The target was 2-amino-4-hydroxy-6-hydroxymethyldihydropteridine pyrophosphokinase from Nitrosomonadales.

Target sequence: MHKIFIGLGSNLKNPQQKIKSAIQLIQEIDTVNLISQSSLYETPPIGFIDQPHFINAVIEISSPINFSDLLVNLLRVEEDFGRIRMQKNGPRTLDLDILLFDDLVLNSQTLTIPHPRMHERLFVLIPLLEISPLLSMPNHGSISTLIANLPTQDIKRIDS

Starting nanobody, numbered sequentially along the chain: QVQLVESGGGSVQAGGSLRLSCAASGYTEDIYVIAWFRQAPGKGDERVAVISTKKGETNYADSVKGRFTISQDNAKNTVYLQMNSLKPEDTALYYCASINIRYGTRFRVNWGQGTQVTVSS

Here is the predicted structure of the unmutated complex.
């Protein structure tokens, strides 16, 4: 059984419901058990201002699934939410990322684990802290230490 | 807002013990983590111990594992660091930090001012 953390994000219409629906679909992947689910968190768009705010969450799952099969399943879930505005360069309604997969360090053309730059992103680290406060990352150490040392970012918990 | 006040520092001979306290006040219900850090002269900060205040789980830096114990007293909103078998290398300013997650507001990292621990040979 693998210990796996998945990041979820959306900034298109009704992003909170999309994240909740995506978590339900992830639970329906064969052999996947949901262990923990964070609250939803709101962050302003990075850089240019005319995008809606992002909603982010993190879940912990347990599964014997290998990381390649998990990636395929997550891409399929993402596609289910992308139909309404599908253009070659159009926006995606839902992002699903493998954040951590056991203590695996992987760097391939299709997948990087731990997820790139997650150690700098409070919208990943804060939901992770909520559900796994003592978690450490390969090569970056404790998430509580990372959070304590990062510059302030605007992130709010939006559900109870 | 959370305020953290450390106490219990002082001077001790190598092999001795000290117990540090980190007393929290304010919106303590929103605290998820309290950690003890130390800063030795000329070195960066080291997190030596952490407790998940909601779950009671603990973790330690390798440098202190087996010698230091973090614990909490929820009735007093206080976290303790019991430091045994102290070494001169443990000499540092010890301070606590909390990470708070509160509905409808920005999360907060709160820092105490610290308490000095000096271990002489």
């Amino acid at each position: 059984m693998h210990k796996i953390f998945i990041g979820l994000g959306s900034n298109l219409k009704n992003p909170q419901q999309k994240i909740k629906s995506a978590i339900q679909l992830i639970q329906e992947i064969d052999t996947v058990n949901l262990i923990s689910q964070s609250s939803l968190y709101e962050t302003p768009p990075i850089g240019f201002i005319d995008q809606p705010h992002f909603i982010n969450a993190v879940i912990e799952i347990s599964s014997p699934i290998n990381f390649s099969d998990l990636l395929v399943n997550l891409l399929r879930v993402e596609e289910d939410f992308g139909r309404i505005r599908m253009q070659k360069n159009g926006p995606r309604t839902l992002d699903l990322d493998i954040l951590l997969f056991d203590d695996l360090v992987l760097n391939s053309q299709t997948l990087t684990i731990p997820h790139p730059r997650m150690h700098e992103r409070l919208f990943v680290l804060i939901p992770l802290l909520e559900i796994s406060p003592l978690l450490s990352m390969p090569n970056h150490g404790s998430i509580s230490t990372l959070i304590a040392n990062l510059p302030t970012q605007d992130i709010k918990r939006i559900d109870s | 807002q959370v305020q953290l006040v450390e106490s219990g520092g002082g001077s001790v001979q190598a092999g001795g013990s000290l117990r540090l306290s980190c007393a929290a006040s304010g919106y303590t219900e929103d605290i998820y983590v309290i950690a003890w850090f130390r800063q030795a002269p000329g070195k960066g900060d080291e997190r030596v111990a952490v407790i998940s205040t909601k779950k009671g789980e603990t973790n330690y830096a390798d440098s202190v594992k087996g010698r230091f114990t973090i614990s909490q007293d929820n009735a007093k909103n206080t976290v303790y660091l019991q430091m045994n078998s102290l070494k001169p290398e443990d000499t540092a300013l010890y301070y606590c930090a909390s990470i708070n997650i509160r509905y409808g507001t920005r999360f907060r990292v709160n820092w105490g001012q610290g308490t000095q621990v000096t271990v002489s040979s």

All complexes were modeled, and the binding outcomes drawn from them are predictions rather than measurements.

The first step combined Val50Trp in the binder's CDR2 with Thr105Glu in CDR3. Val50 had rested against target Leu134, while Thr105 only grazed target Ile155, Lys156 and Arg157. Modeling suggested that the pair greatly loosened binding, and the starting design remained the incumbent. No reliable pose emerged. Tryptophan may have been too bulky beside Leu134, although neither replacement was tested alone.

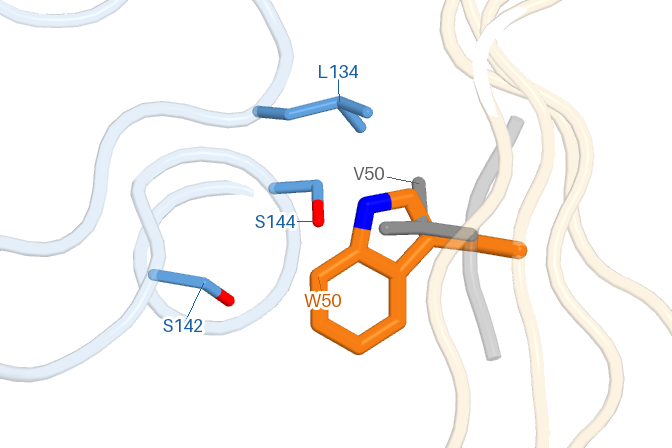
Val50Trp near target Leu134, Ser142 and Ser144, with the old side chain in gray, the new one in orange and target residues in blue. Throughout, dashed lines are the polar contacts of just the one model drawn; the description keeps to bonds found in a majority of the models.

Step two made the replacement Tyr103Pro in CDR3, where the tyrosine had lain against target Ile158 and Asp159. Predicted binding was stronger in this variant, which became the incumbent. The proline sat against target Arg157 instead. Because proline restricts the backbone, it may have steadied the loop, but the contacts alone did not explain the gain.

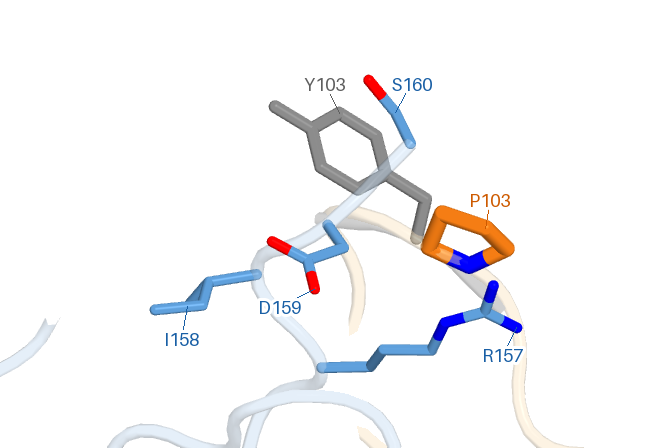
Tyr103Pro beside target Arg157, Ile158, Asp159 and Ser160.

Step three paired Arg106Pro with Phe107Tyr, both in CDR3. Arg106 had formed a salt bridge with target Asp154, and Phe107 had nestled among target Leu122, Ile126, Ile147 and Ile155. The computed verdict was favorable, and both replacements were carried forward. Pro106 gave up the salt bridge but lay against Asp154 and Lys156. Tyr107 kept the hydrophobic contacts and a backbone hydrogen bond with Ile155, and also reached target Thr152. A stiffer loop or the added hydroxyl near the polar rim of the site could each have contributed.

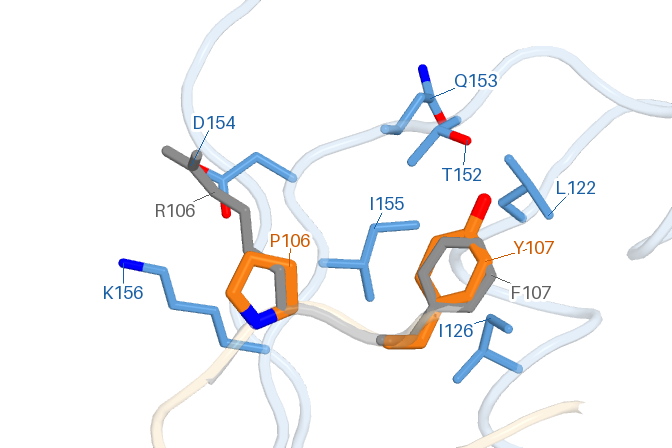
Phe107Tyr and Arg106Pro with target Leu122, Ile126 and the stretch from Thr152 to Lys156.

Step four introduced Asn59Arg in CDR2 and Ile101Pro in CDR3. Asn59 had only brushed target Leu134, whereas Ile101 had contacted target Tyr41, Ile126, Glu130 and Arg157. The pair was predicted to hurt binding severely and was discarded. Pro101 retained only Ile126. Arg59 hydrogen-bonded to the Leu134 backbone, binder Asp30 formed a salt bridge with Arg157, and binder Tyr32 hydrogen-bonded to Tyr41. These polar gains apparently could not offset the lost packing at position 101.

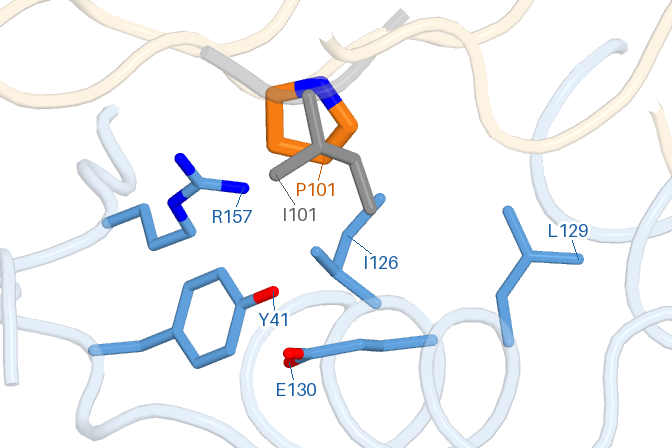
Ile101Pro among target Tyr41, Ile126, Leu129, Glu130 and Arg157.

Step five tested Ile101Tyr alone, exchanging the same branched side chain, seated between target Tyr41, Ile126, Glu130 and Arg157, for an aromatic one. The result was likely a far poorer binder, and Ile101 stayed. The tyrosine touched Tyr41 and Ile126 and hydrogen-bonded to the Ile126 backbone, but lost Glu130 and Arg157. The site seemed to favor the compact shape of isoleucine over a long, flat ring.

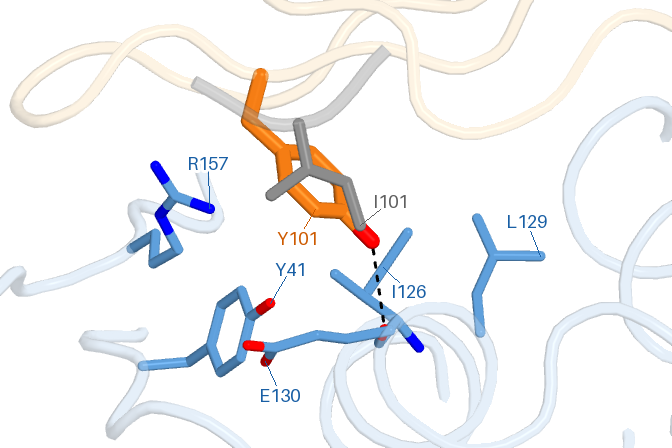
Ile101Tyr with target Tyr41, Ile126, Leu129, Glu130 and Arg157.

Step six combined Tyr32Leu in CDR1 with Asn100Arg, Thr105Glu and Arg108Gly in CDR3. Tyr32 had leaned on target Glu130 and hydrogen-bonded to target Arg157. Thr105 was peripheral, and Asn100 and Arg108 had no lasting contact with the target. The modeled complex suggested essentially unchanged binding, so the incumbent was retained. Leu32 turned to target Leu129, and binder Phe37 met target Thr145, while the replaced CDR3 positions remained marginal. The new packing may have balanced the lost tyrosine contacts.

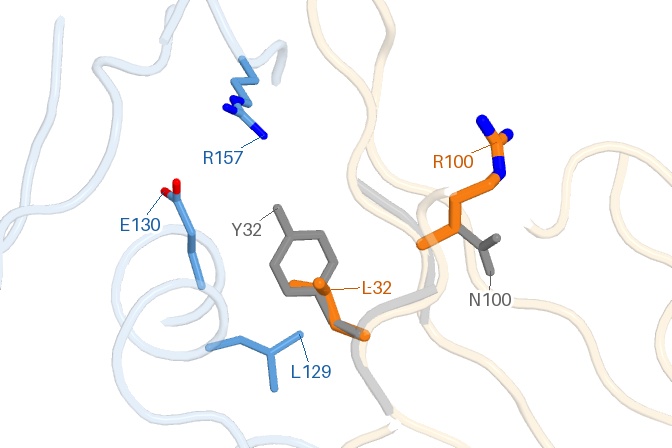
Tyr32Leu and Asn100Arg with target Leu129, Glu130 and Arg157.

Step seven made Tyr107Asp, replacing the ring that had lain among target Leu122, Ile126, Ile147, Thr152 and Ile155. Predicted binding was much weaker in this variant, which was set aside. Asp107 held no persistent contact, and the backbone hydrogen bond with Ile155 disappeared. Binder Ser52 also lost target Leu134, and binder Pro106 lost target Lys156. A short carboxylate, costly to strip of water, was probably ill suited to so hydrophobic a site.

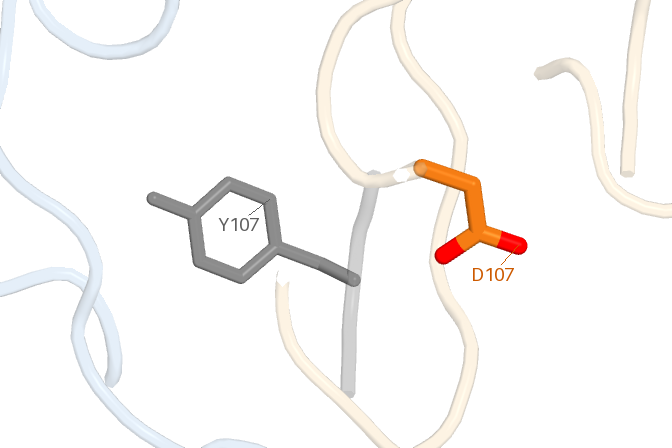
Tyr107Asp, with the old binder laid onto the new pose and no target residue near enough to be drawn.

Step eight tried Tyr107Thr, putting a small, uncharged residue in place of the ring in that same hydrophobic cluster. The computed verdict was unfavorable, and tyrosine was kept. Thr107 preserved the backbone pairing with target Ile155 and added a hydrogen bond to that backbone, but its packing shrank to target Ile126. Binder Val109 picked up target Ile147. The hydrogen bonds apparently could not substitute for a ring that filled the site.

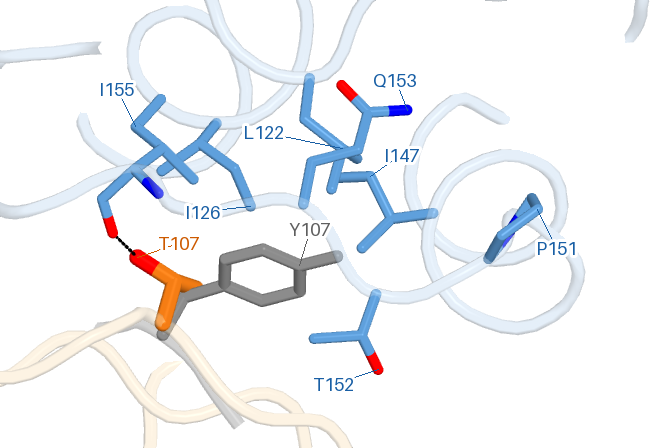
Tyr107Thr with target Leu122, Ile126, Ile147, Pro151, Thr152, Gln153 and Ile155.

Step nine brought together Ile101Leu, Arg102Lys, Pro106Ala and Val109Tyr in CDR3. Ile101 had occupied its site by target Tyr41 and Ile126, Arg102 had skimmed target Arg157, Pro106 had touched target Asp154 and Lys156, and Val109 had met target Ala148. The set was predicted to hurt binding greatly and was not adopted. Leu101 left Tyr41 and Ile126 for target Leu129 while keeping Glu130, and Ala106 lost Lys156. Lys102 and Tyr109 kept their predecessors' partners, and binder residues 101 and 105 gained backbone hydrogen bonds to Arg157. The altered seating at 101 was a plausible cause, though it was not isolated.

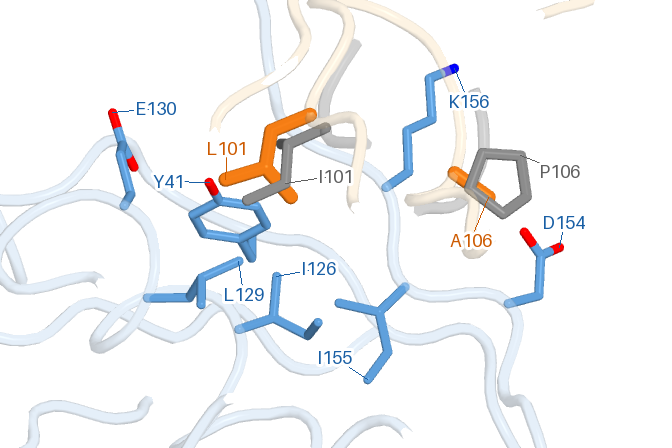
Ile101Leu and Pro106Ala with target Tyr41, Ile126, Leu129, Glu130, Asp154, Ile155 and Lys156.

Step ten made Val33Phe in CDR1, where the valine had rested on target Pro133. This was likely a much poorer binder, and the incumbent stood. The complex could not be modeled with confidence. Since nothing else had changed, the simplest inference was that the space beside Pro133 admitted a valine but not an aromatic ring.

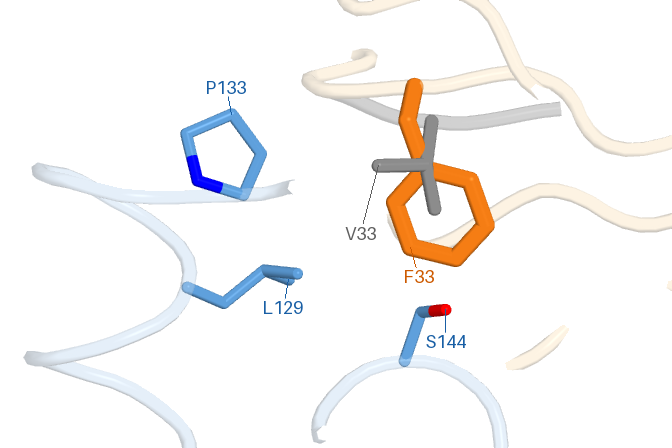
Val33Phe near target Leu129, Pro133 and Ser144.

Step eleven paired Thr58Ile in CDR2 with Ile99Phe in CDR3. Thr58 had scarcely reached target Leu134, while Ile99 had fitted against target Leu129, Ser144 and Ile147. Modeling suggested sharply loosened binding, and neither replacement was kept. Ile58 stayed marginal. Phe99 retained the old partners and added target Ala148, and binder Ile101 gained a backbone hydrogen bond to target Arg157. However, binder Tyr107 lost its packing with target Leu122 and Ile155, and binder Lys55 left target Pro133. The larger ring may have unseated other parts of the interface.

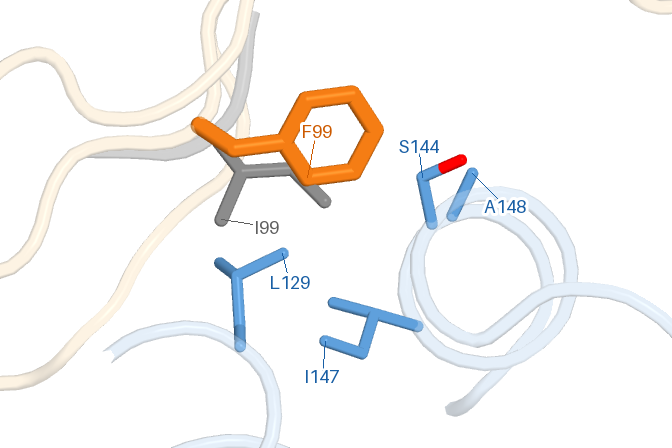
Ile99Phe with target Leu129, Ser144, Ile147 and Ala148.

Step twelve tested Tyr107Met, substituting a flexible hydrophobic chain for the ring among target Leu122, Ile126, Ile147, Thr152 and Ile155. Predicted binding was far weaker than in the incumbent, which was retained. Met107 kept Ile126, Ile155 and the backbone hydrogen bond, but lost the other partners. Hydrophobicity alone seemed insufficient without the breadth of a ring. The contacts did not explain why methionine fared worse than threonine.

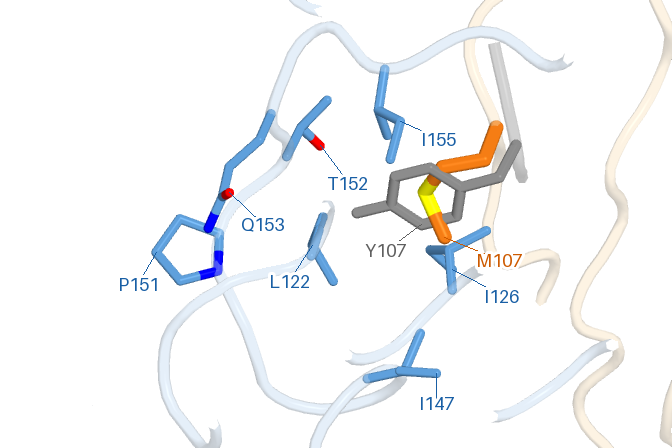
Tyr107Met with target Leu122, Ile126, Ile147, Pro151, Thr152, Gln153 and Ile155.

Step thirteen combined Val33Phe with Val109Ile, enlarging the binder valines that had touched target Pro133 and Ala148, respectively. The computed verdict was strongly unfavorable, and both valines stayed. No trustworthy pose was obtained. Val33Phe had had the same effect alone, so the result said little about Ile109 beyond its failure to compensate.

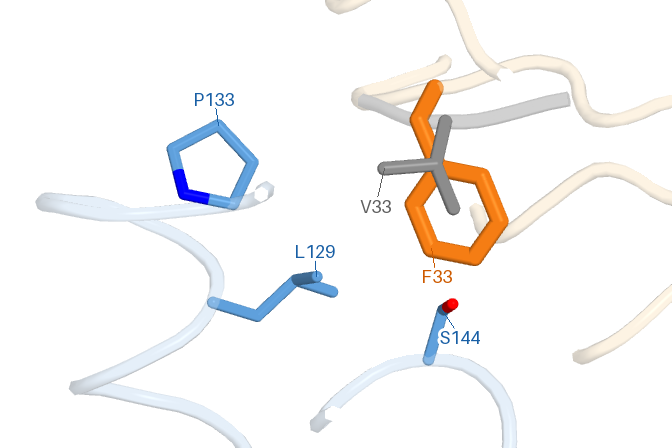
Val33Phe beside target Leu129, Pro133 and Ser144.

Step fourteen joined Ile101Phe to Val109Ile. Ile101 had contacted target Tyr41, Ile126, Glu130 and Arg157, and Val109 had contacted target Ala148. The pair was predicted to hurt binding badly and was dropped. The model gave no dependable arrangement of the two chains. Together with the tyrosine result, this suggested that position 101 accommodated aromatic rings poorly, although Ile109 may have contributed.

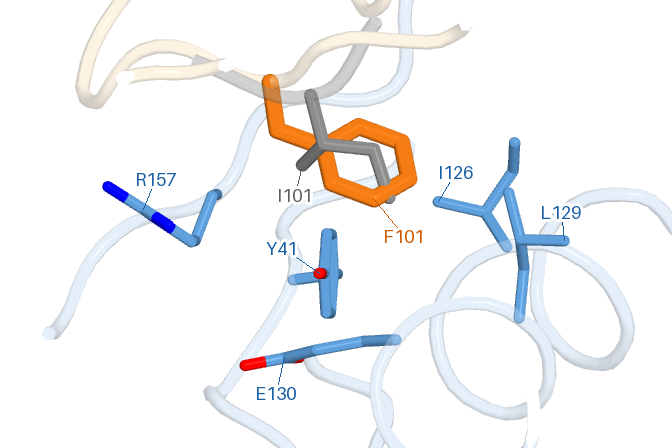
Ile101Phe among target Tyr41, Ile126, Leu129, Glu130 and Arg157.

Step fifteen introduced Ser52Asp and Glu57Asn in CDR2, with Pro103Phe and Thr105Glu in CDR3. Ser52 had touched target Pro133 and Leu134, Glu57 had touched Leu134, Pro103 had lain by target Arg157 and Asp159, and Thr105 had grazed target Ile155 to Arg157. The variant was likely a better binder and became the incumbent. Asp52 kept the serine's partners, Asn57 drew back from Leu134, and Phe103 lay against Ile158 and Asp159, as the original tyrosine had. Binder Lys55 lost both Pro133 and its hydrogen bond to the backbone of target Ile131, and binder Pro106 lost Lys156. Glu105 remained peripheral, though its charge may have complemented Lys156 and Arg157. Phe103 may have added useful nonpolar packing, but no single replacement could be credited.

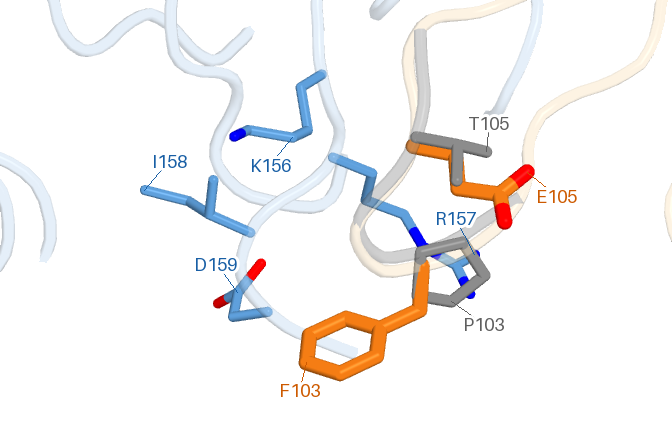
Pro103Phe and Thr105Glu with target Lys156, Arg157, Ile158 and Asp159.

Step sixteen paired Ile99Leu with Val109Ile in CDR3. Ile99 had met target Leu129, Ser144 and Ile147, and Val109 had met target Ala148. Modeling suggested much looser binding, so the incumbent was unchanged. Leu99 kept the same partners, but Ile109 shifted to Ile147, binder Tyr107 lost Ile147, and binder Val33 lost Leu129. Even these conservative changes seemed to disturb closely interlocked side chains.

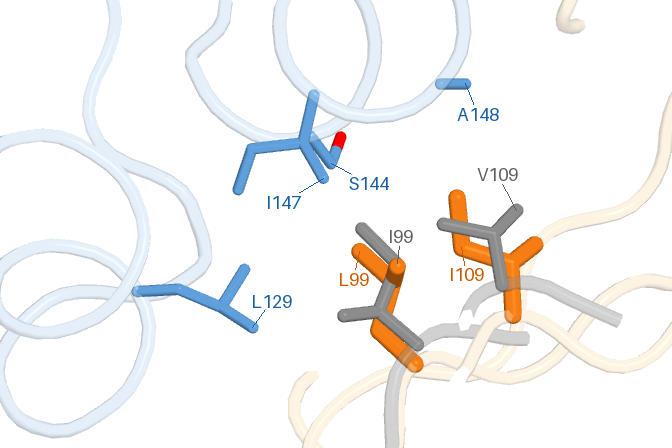
Ile99Leu and Val109Ile with target Leu129, Ser144, Ile147 and Ala148.

Step seventeen combined Val33Tyr in CDR1 with Arg102Asp in CDR3. Val33 had sat against target Leu129 and Pro133, while Arg102 had only brushed target Arg157. Predicted binding was far weaker in this variant, and it was not kept. No credible pose was found. As with phenylalanine, crowding at position 33 was the likely cause, although the charge reversal at 102 was not tested separately.

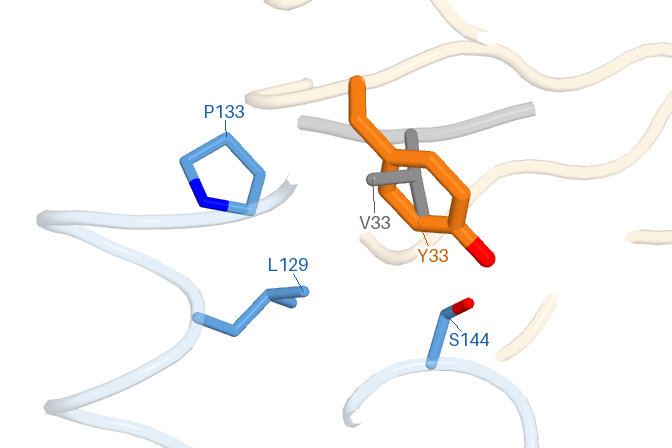
Val33Tyr near target Leu129, Pro133 and Ser144.

The best design overall was therefore that of step fifteen, which differed from the start by Ser52Asp, Glu57Asn, Tyr103Phe, Thr105Glu, Arg106Pro and Phe107Tyr. It was predicted to bind far better than the starting nanobody, and its interface was modeled with confidence.

Final sequence: QVQLVESGGGSVQAGGSLRLSCAASGYTEDIYVIAWFRQAPGKGDERVAVIDTKKGNTNYADSVKGRFTISQDNAKNTVYLQMNSLKPEDTALYYCASINIRFGEPYRVNWGQGTQVTVSS

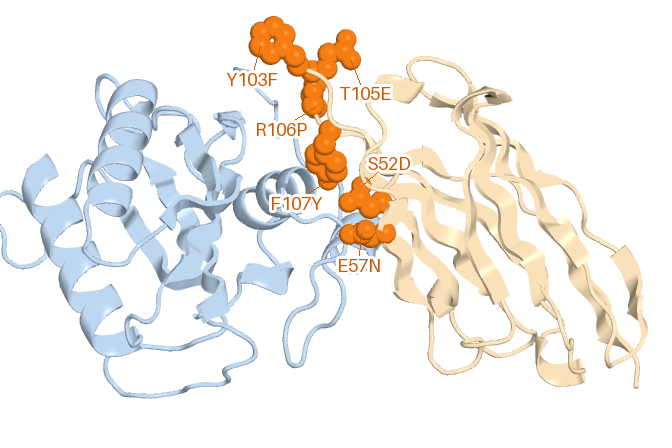
The whole final complex, with the target in pale blue, the binder in pale orange and side chains that differ from the start as orange spheres.

For this target, the predictions favored an interface carried largely by closely fitted CDR3 side chains. Binder position 107 called for an aromatic ring against target Leu122, Ile126, Ile147 and Ile155, with the final tyrosine also hydrogen-bonding to the Gln153 backbone. Isoleucine was preferred at 101, between target Tyr41, Ile126, Glu130 and Arg157, and at 99, against target Leu129, Ser144 and Ile147. Binder Gly104 and Tyr107 paired their backbones with target Arg157 and Ile155, while framework Arg47 hydrogen-bonded to target Ser142, Ser144 and Thr145. Small valines suited binder position 33, beside target Leu129 and Pro133, and, on evidence from combined replacements only, positions 50 and 109, beside target Leu134 and Ala148.

There was more latitude at binder positions 32, 52, 57, 100, 103, 105, 106 and 108, with Phe103, Glu105 and Pro106 present in the most favored combination. The predictions argued against aromatic bulk at 33 and 101, and probably at 50 and 99, against nonaromatic residues at 107, and against trading well-fitted hydrophobic packing for extra hydrogen bonds.